# Fitting a nanobody to acyl carrier protein

The only tryptophan of this bacterial acyl carrier protein sits in a loop at the binding site, among acidic and hydrophobic neighbours. The binder is a nanobody, numbered sequentially rather than by an antibody scheme. All structures and binding outcomes here are computed predictions, untested by experiment.

Target sequence: MSQDTTYAKLTEIFHDVFDDDSIAVTPELTADDVDEWDSLSHIRLVLAVEKKFGLKFSAAEVGRLKNVGEFVSLIEAKATTA

Starting nanobody: QVQLVETGGGLVQPGGSLRLSCTASGFTFSDYAMNWVRQAPGKGLEWLSGIKGRSRRTYYADSVKGRFTISRDNAKNTLYLQMNSLQPDDTAVYFCAKELSSFAPMFGLLEALDYWGQGTQVTVSS

In silico complex, binder last:
């Protein structure tokens, strides 16, 4: 799966979860960049990603991420082993 | 190695004010959200406040909202807590704590805090 496809799917998820079509999903993106990205919306975001990609993430895996770019790498690594 | 050192605690009269500081080292301070947590005598840990790294957006527990102000100086690697209108039930050890994640902080979740200072005592008594 190309990273372009993963970013496109993530962009749809971000726009839906945060109800904000203006969010640009980039590799450097973190919750620091999105005002509405708080603890509750973070949980909703991770669950939406699990559902969309058919994956499961542990709290430890997500907790070690630094930005969206690392999240994309994690998604693609798990999708490859399926 | 990550170190967090709180200072500024002490004895203060009811209605008084106090400013706590927390000096951080061993990590990129501006990348991480920071928190204040307290423990009153014989009580569990209570999350008080958090602040995002670069944006500095702030969050407060209802018990301290309007009385306490969290802030940070990223150039000095220092976190602050300004405490106003102090009451006897604010007596506690106050801890500075670092969020585990630079991606998305989990304010209010104590399990998401990976490093803690040793704490500073605040006593509010006449």
């Amino acid at each position: 799966m190309s990273q372009d496809t993963t970013y496109a799917k993530l962009t749809e998820i971000f726009h839906d979860v945060f109800d904000d079509d203006s969010i640009a999903v980039t590799p450097e993106l973190t919750a620091d960049d999105v005002d509405e990205w708080d603890s509750l919306s973070h949980i909703r975001l991770v669950l939406a990603v699990e559902k969309k990609f058919g994956l499961k993430f542990s709290a430890a895996e997500v907790g070690r991420l630094k930005n969206v770019g690392e999240f994309v790498s994690l998604i693609e690594a798990k999708a490859t082993t399926a | 190695q990550v170190q967090l050192v709180e200072t500024g605690g002490g004895l203060v009269q009811p209605g008084g004010s106090l400013r706590l500081s927390c000096t951080a080292s061993g990590f990129t301070f501006s990348d991480y959200a920071m928190n204040w947590v307290r423990q009153a005598p014989g009580k569990g840990l209570e999350w008080l406040s958090g602040i995002k790294g670069r944006s500095r957006r702030t969050y407060y527990a209802d018990s301290v909202k309007g009385r306490f102000t969290i802030s940070r100086d990223n150039a000095k690697n220092t976190l602050y807590l300004q405490m106003n209108s102090l009451q006897p039930d604010d007596t506690a050890v106050y801890f500075c704590a670092k969020e585990l994640s630079s991606f998305a902080p989990m304010f209010g979740l104590l399990e998401a805090l990976d490093y803690w200072g040793q704490g500073t005592q605040v006593t509010v008594s006449s």

Each variant is built from and compared with the parent, the best design so far.

## The CDR3 and CDR2 loops

Q: The binder's Leu109, in CDR3, has no stable contact with the target. What does Leu109→Asn do?

A: Predicted affinity is about the same, and the parent stays. Asn109 also finds no partner, although the binder's Phe103 gains a backbone hydrogen bond with target Lys66.

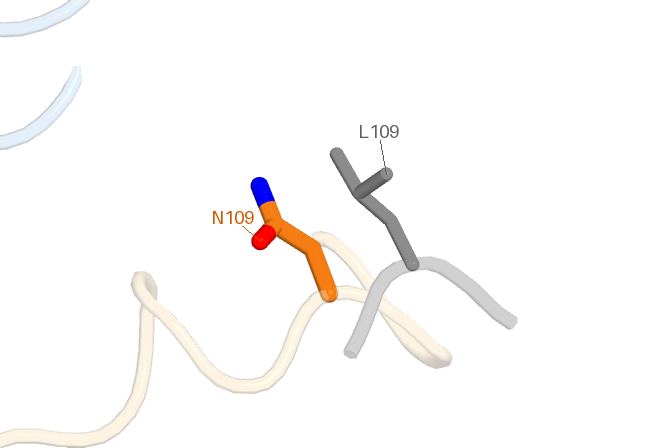
Leu109→Asn, with the old side chain gray and the new one orange; target residues, blue in close-ups, are too distant to appear here. The close-ups each come from a single predicted structure, whose polar contacts are dashed; the discussion ignores those that don't recur across predictions.

Q: Leu100 of CDR3 rests against target Gly63. What follows from Leu100→Glu?

A: Little change in affinity is expected, and the edit is dropped. Glu100 leaves Gly63, and the binder's Met106 leaves target His42, suggesting that neither contact is essential here.

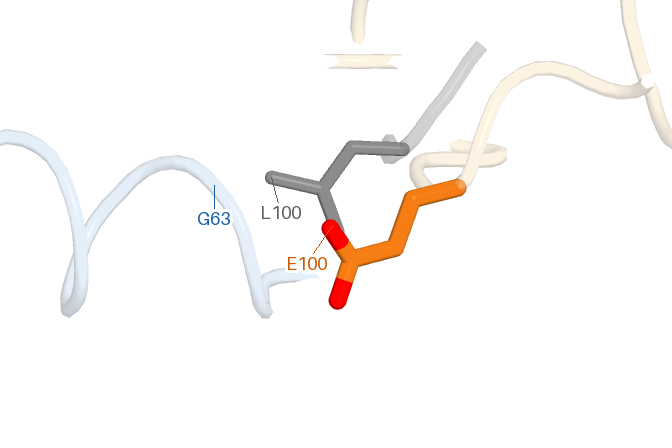
Leu100→Glu beside target Gly63.

Q: Arg57 of CDR2 hydrogen-bonds to the backbone of target Asp35. Phe103 of CDR3 shares a backbone hydrogen bond with target Ala31 and fills a pocket lined by Trp37, His42, Leu65, Lys66, Asn67, Val68 and Phe71. How does Arg57→Lys/Phe103→Gly fare?

A: Predicted affinity decreases sharply, and the pair is discarded. The binder can no longer be placed reliably. An emptied pocket is a plausible cause, but this variant cannot separate the two edits.

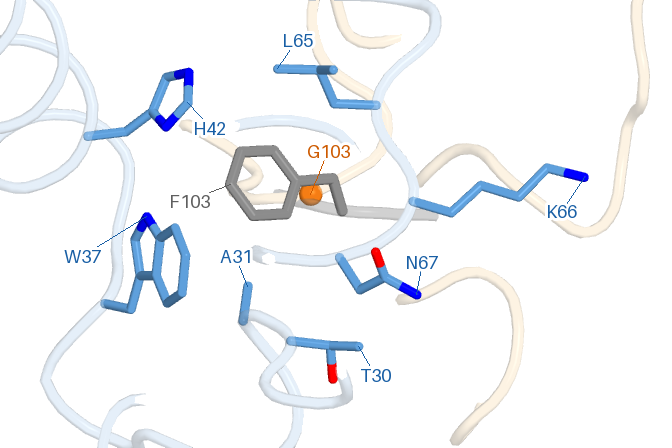
Phe103→Gly among target residues including Trp37, His42 and Leu65.

Q: Lys52 of CDR2 hydrogen-bonds to the target backbone at Ala31, Val34 and Trp37. What about Lys52→Asn?

A: The edit is expected to enhance affinity, and this variant becomes the parent. Asn52 gives up those bonds and lies against target Asp32, while the binder's Arg57 shifts its backbone partner from Asp35 to Ala31. Binder Arg54 loses its salt bridge to Asp32, and binder Phe107 its hydrogen bond to target Ser39. These contacts do not readily explain the gain.

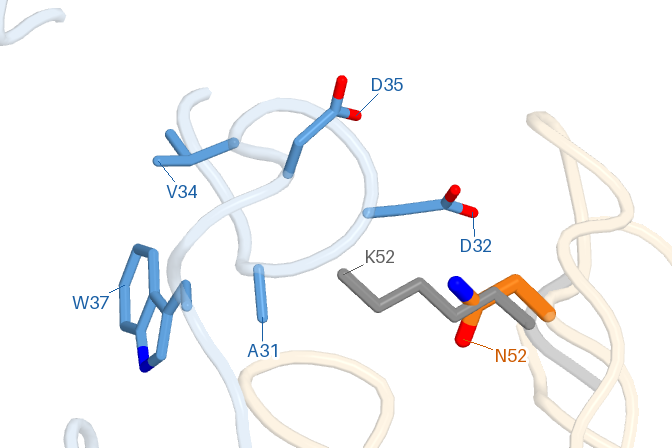
Lys52→Asn with target Ala31, Asp32, Val34, Asp35 and Trp37.

## CDR3 around the tryptophan pocket

Q: The binder's Phe103 still occupies the pocket beside target Trp37. What happens with Phe103→Ala alone?

A: It is expected to hurt badly and is rejected. No dependable binding arrangement emerges, probably because a methyl group leaves most of the hydrophobic pocket unfilled.

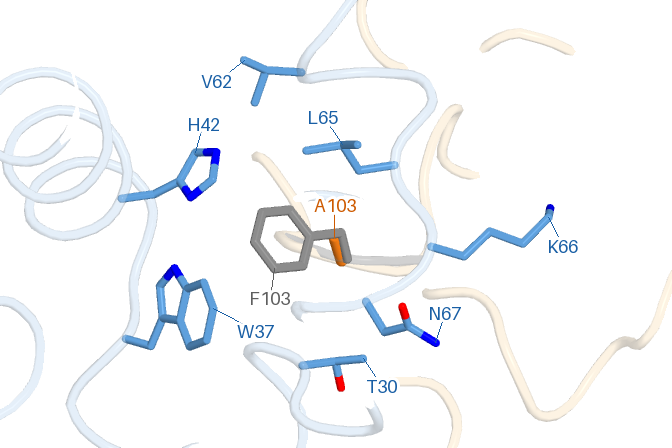
Phe103→Ala laid onto the parent's pose, near target Trp37, His42, Val62 and Leu65.

Q: The binder's Leu109 still lacks a steady target partner. How does Leu109→Asn behave in this parent?

A: Again predicted affinity hardly moves, so leucine stays. Asn109 remains out of contact, which likely explains the indifference.

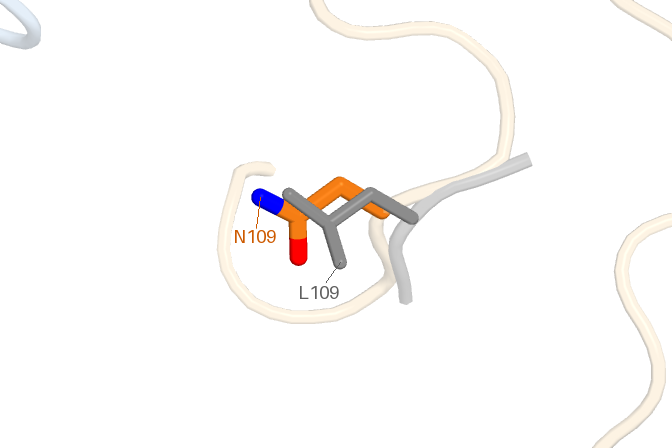
Leu109→Asn, with no target residue near enough to draw.

Q: The binder's Ser102 hydrogen-bonds to the backbone of target Lys66. What comes of Ser102→Phe?

A: Predicted affinity decreases steeply, and serine is retained. The modelled complex is too uncertain to read. Phenylalanine lacks the hydroxyl for that bond, and its ring may crowd the target backbone.

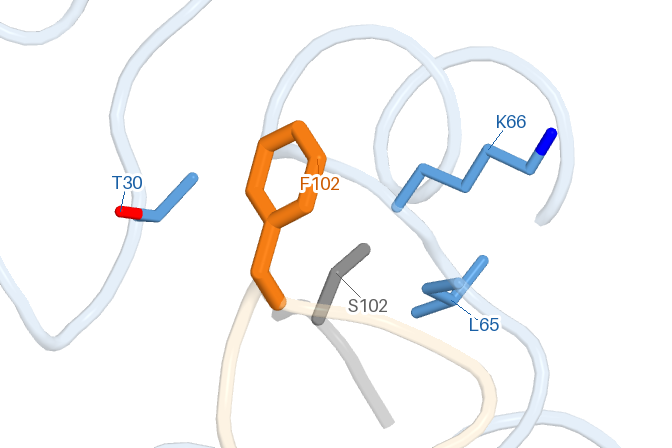
Ser102→Phe with target Thr30, Leu65 and Lys66.

Q: The binder's Met106 leans on Ser39 and Ile43 of the target. What does Met106→Asn change?

A: Affinity is expected to stay about level, and the parent is kept. Asn106 only grazes Ser39, so methionine's packing seems to add little in this parent.

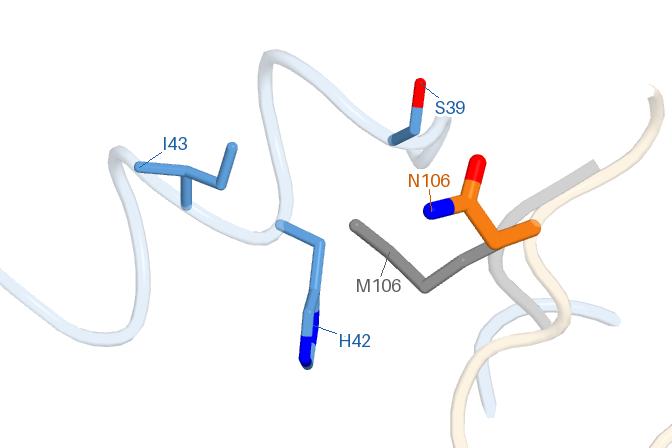
Met106→Asn with target Ser39, His42 and Ile43.

Q: The binder's Ser101 brushes target Gly63 and Leu65. Where does Ser101→Gly lead?

A: Predicted affinity increases, and the edit is carried forward. Gly101 forms a backbone hydrogen bond with Gly63, and its neighbour Ser102 forms one with Leu65. Binder Leu100 now reaches target Arg64 and binder Phe103 reaches target Val62, while Asn52 in CDR2 eases away from target Asp32. Glycine's flexibility probably lets CDR3 lie closer along the target backbone.

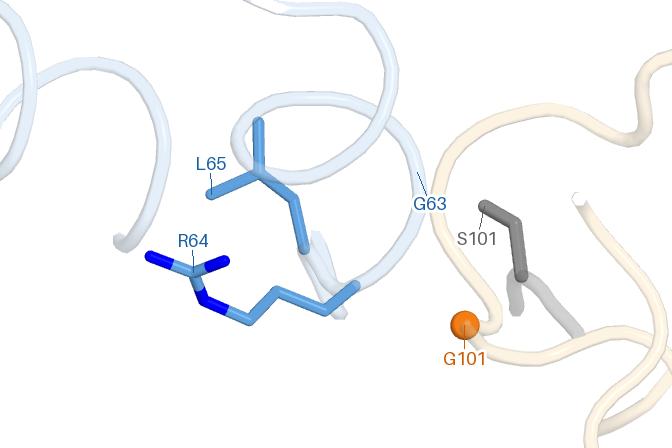
Ser101→Gly with target Gly63, Arg64 and Leu65.

## The acidic patch and the pocket's flanks

Q: Ser55 of CDR2 hydrogen-bonds to target Asp32 through both backbone and side chain. What is the effect of Ser55→Ile?

A: It is expected to reduce affinity greatly and is dropped. Ile55 touches Asp32 without those bonds. The binder's Arg57 also loses a salt bridge with target Asp35, and its hydrogen bond returns from the backbone of Ala31 to that of Asp35. A hydrocarbon is presumably a poor substitute for a hydroxyl beside a carboxylate.

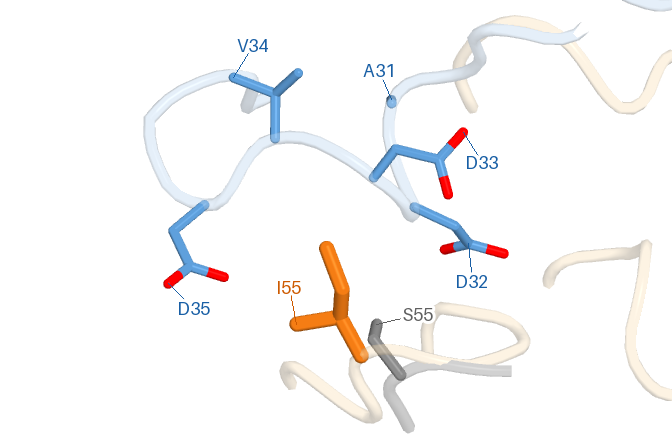
Ser55→Ile beside the target stretch from Ala31 to Asp35.

Q: The binder's Met106 now lies against target Ser39, His42 and Ile43. How about Met106→Ser?

A: This edit is expected to hurt, so the parent stands. Ser106 makes no lasting contact. Asparagine was tolerated earlier, but serine is shorter still, and methionine may contribute more now that it also touches His42.

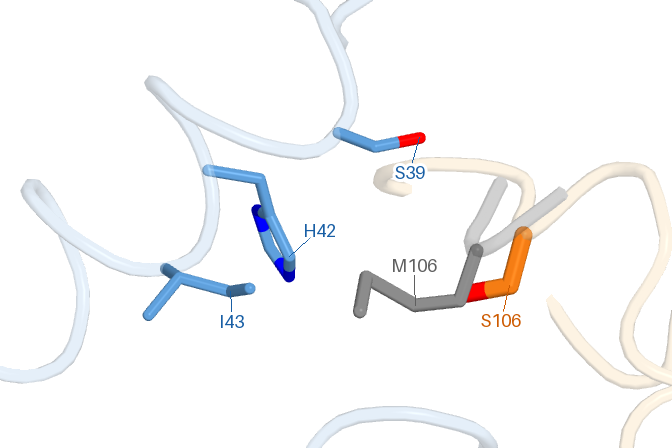
Met106→Ser with target Ser39, His42 and Ile43.

Q: The binder's Ser102 now hydrogen-bonds to the target backbone at both Leu65 and Lys66. What does Ser102→Tyr bring?

A: Predicted affinity decreases greatly, and the edit is set aside. The binder finds no convincing placement. Tyrosine has a hydroxyl yet fares like phenylalanine, which points to bulk as the problem.

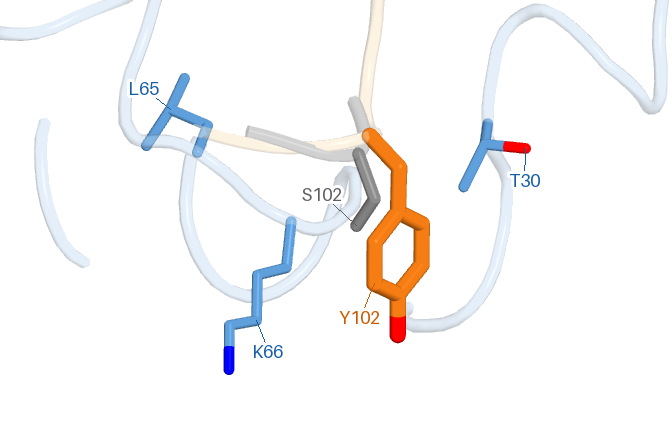
Ser102→Tyr with target Thr30, Leu65 and Lys66.

Q: The binder's Asn52 makes only glancing contact with target Asp32. How does Asn52→Asp compare?

A: It is expected to reduce affinity severely, so asparagine remains. There is no trustworthy complex to inspect, but the side chains are similar in size, making charge repulsion from Asp32 a likely cause.

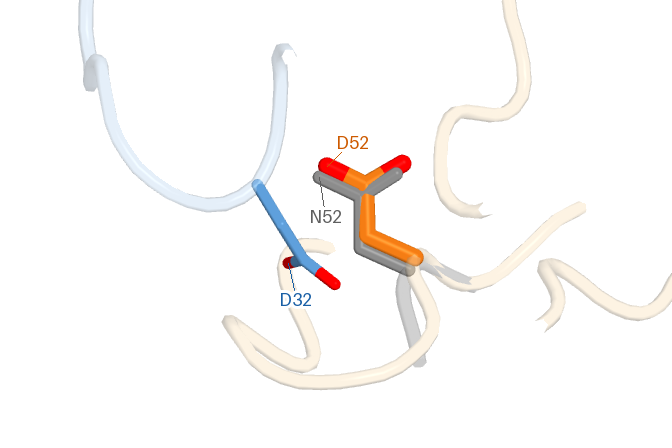
Asn52→Asp laid onto the parent's pose, beside target Asp32.

Q: The binder's Gly101 shares a backbone hydrogen bond with target Gly63. What results from Gly101→Tyr?

A: A large decrease in predicted affinity rules it out, and its position on the target is unresolved. Glycine outperforms both serine and tyrosine, consistent with little room for a side chain.

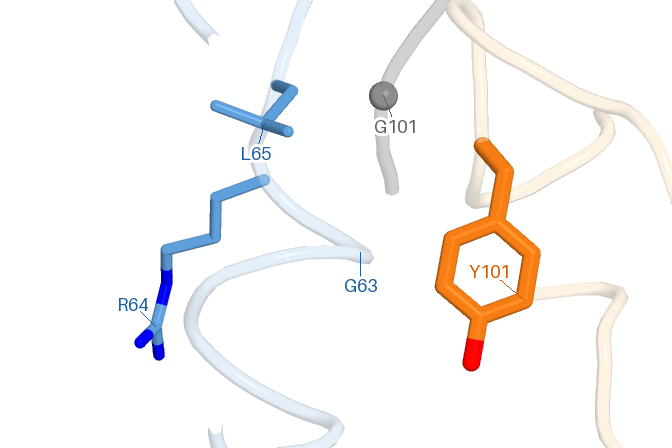
Gly101→Tyr with target Gly63, Arg64 and Leu65.

Q: Gly53 of CDR2 hydrogen-bonds through its backbone to target Asp32. What does Gly53→Lys do?

A: It is expected to hurt greatly, and glycine stays. No reliable contacts can be assigned. Although a positive charge might seem suited to an acidic patch, the loop may need glycine's small size or backbone freedom.

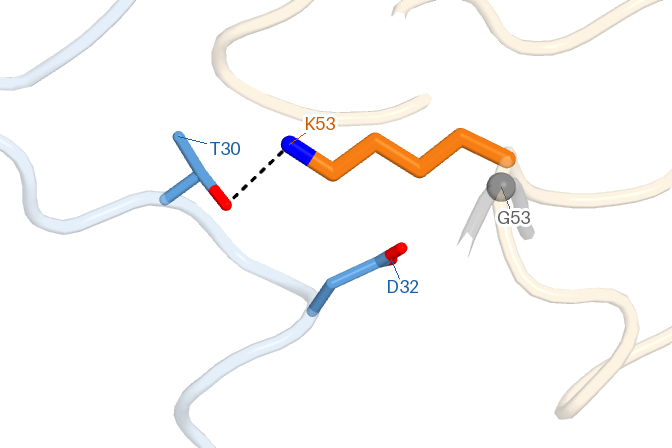
Gly53→Lys with target Thr30 and Asp32.

Q: The binder's Phe103 fills the pocket and shares backbone hydrogen bonds with target Ala31, Leu65 and Lys66, while its Met106 meets target Ser39, His42 and Ile43. What happens with Phe103→Leu/Met106→Ser?

A: Together they are expected to enhance affinity, and both are kept. Leu103 retains the backbone bonds and nestles against target Trp37, Leu65, Asn67 and Val68, giving up the ring's packing with His42, Val62, Lys66 and Phe71. Ser106 has no stable contact, but binder Phe107 settles onto target Asp38 and Ser39, and binder Ser55 onto Asp32. The binder's Gly53 loses its bond to Asp32, and its Leu100 and Ala104 leave target Gly63 and His42, respectively.

Met106→Ser alone is expected to hurt this same parent, so leucine may outweigh that cost, or the pair may let the loop repack. Without a variant carrying Phe103→Leu alone, the credit belongs to the combination.

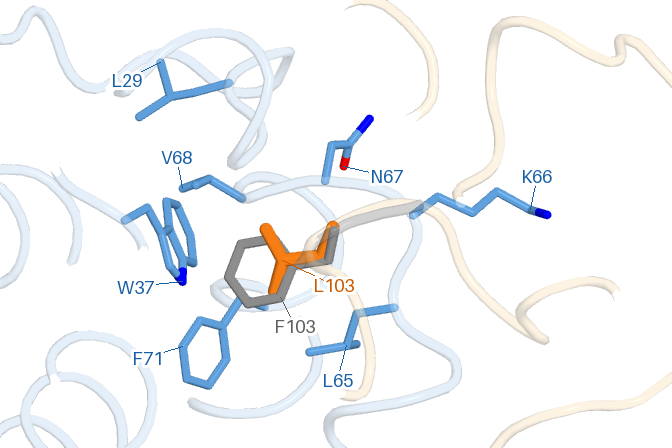
Phe103→Leu among target residues including Trp37, Leu65, Val68 and Phe71.

## The whole interface

The best design carries Lys52→Asn/Ser101→Gly/Phe103→Leu/Met106→Ser. Its predicted affinity is far higher than the starting nanobody's, with moderate confidence in the modelled interface.

Final nanobody: QVQLVETGGGLVQPGGSLRLSCTASGFTFSDYAMNWVRQAPGKGLEWLSGINGRSRRTYYADSVKGRFTISRDNAKNTLYLQMNSLQPDDTAVYFCAKELGSLAPSFGLLEALDYWGQGTQVTVSS

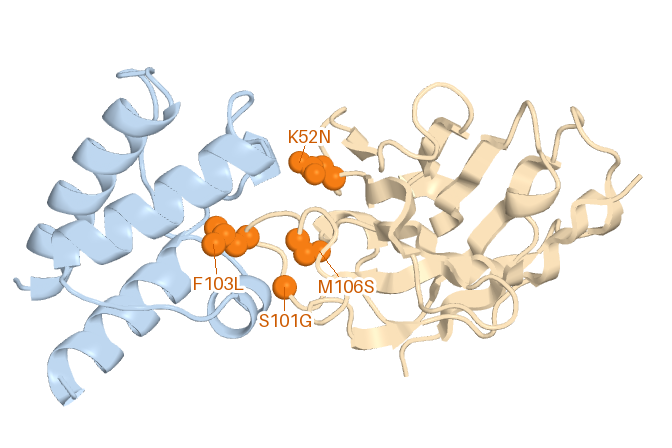
The final complex, with the target pale blue, the binder pale orange and side chains that differ from the start as orange spheres.

The predictions favor a substantial hydrophobic side chain at binder position 103, in the pocket beside target Trp37: leucine or phenylalanine rather than something as small as alanine. Leading into it, they favor small residues, Gly101 and Ser102, that hydrogen-bond along the target backbone between Gly63 and Lys66. Binder positions 100 and 109 tolerate the polar replacements tried, while serine at 106 is favored only alongside Leu103, where the binder's Phe107 covers target Asp38, Ser39 and His42.

Around target Asp32, the predictions favor a CDR2 with neutral Asn52, compact Gly53 and hydrogen bonds from Ser55 and the backbone of Arg54. They argue against a negative charge at binder position 52, lysine at 53, a hydrophobic replacement at 55, and aromatic rings at 101 or 102.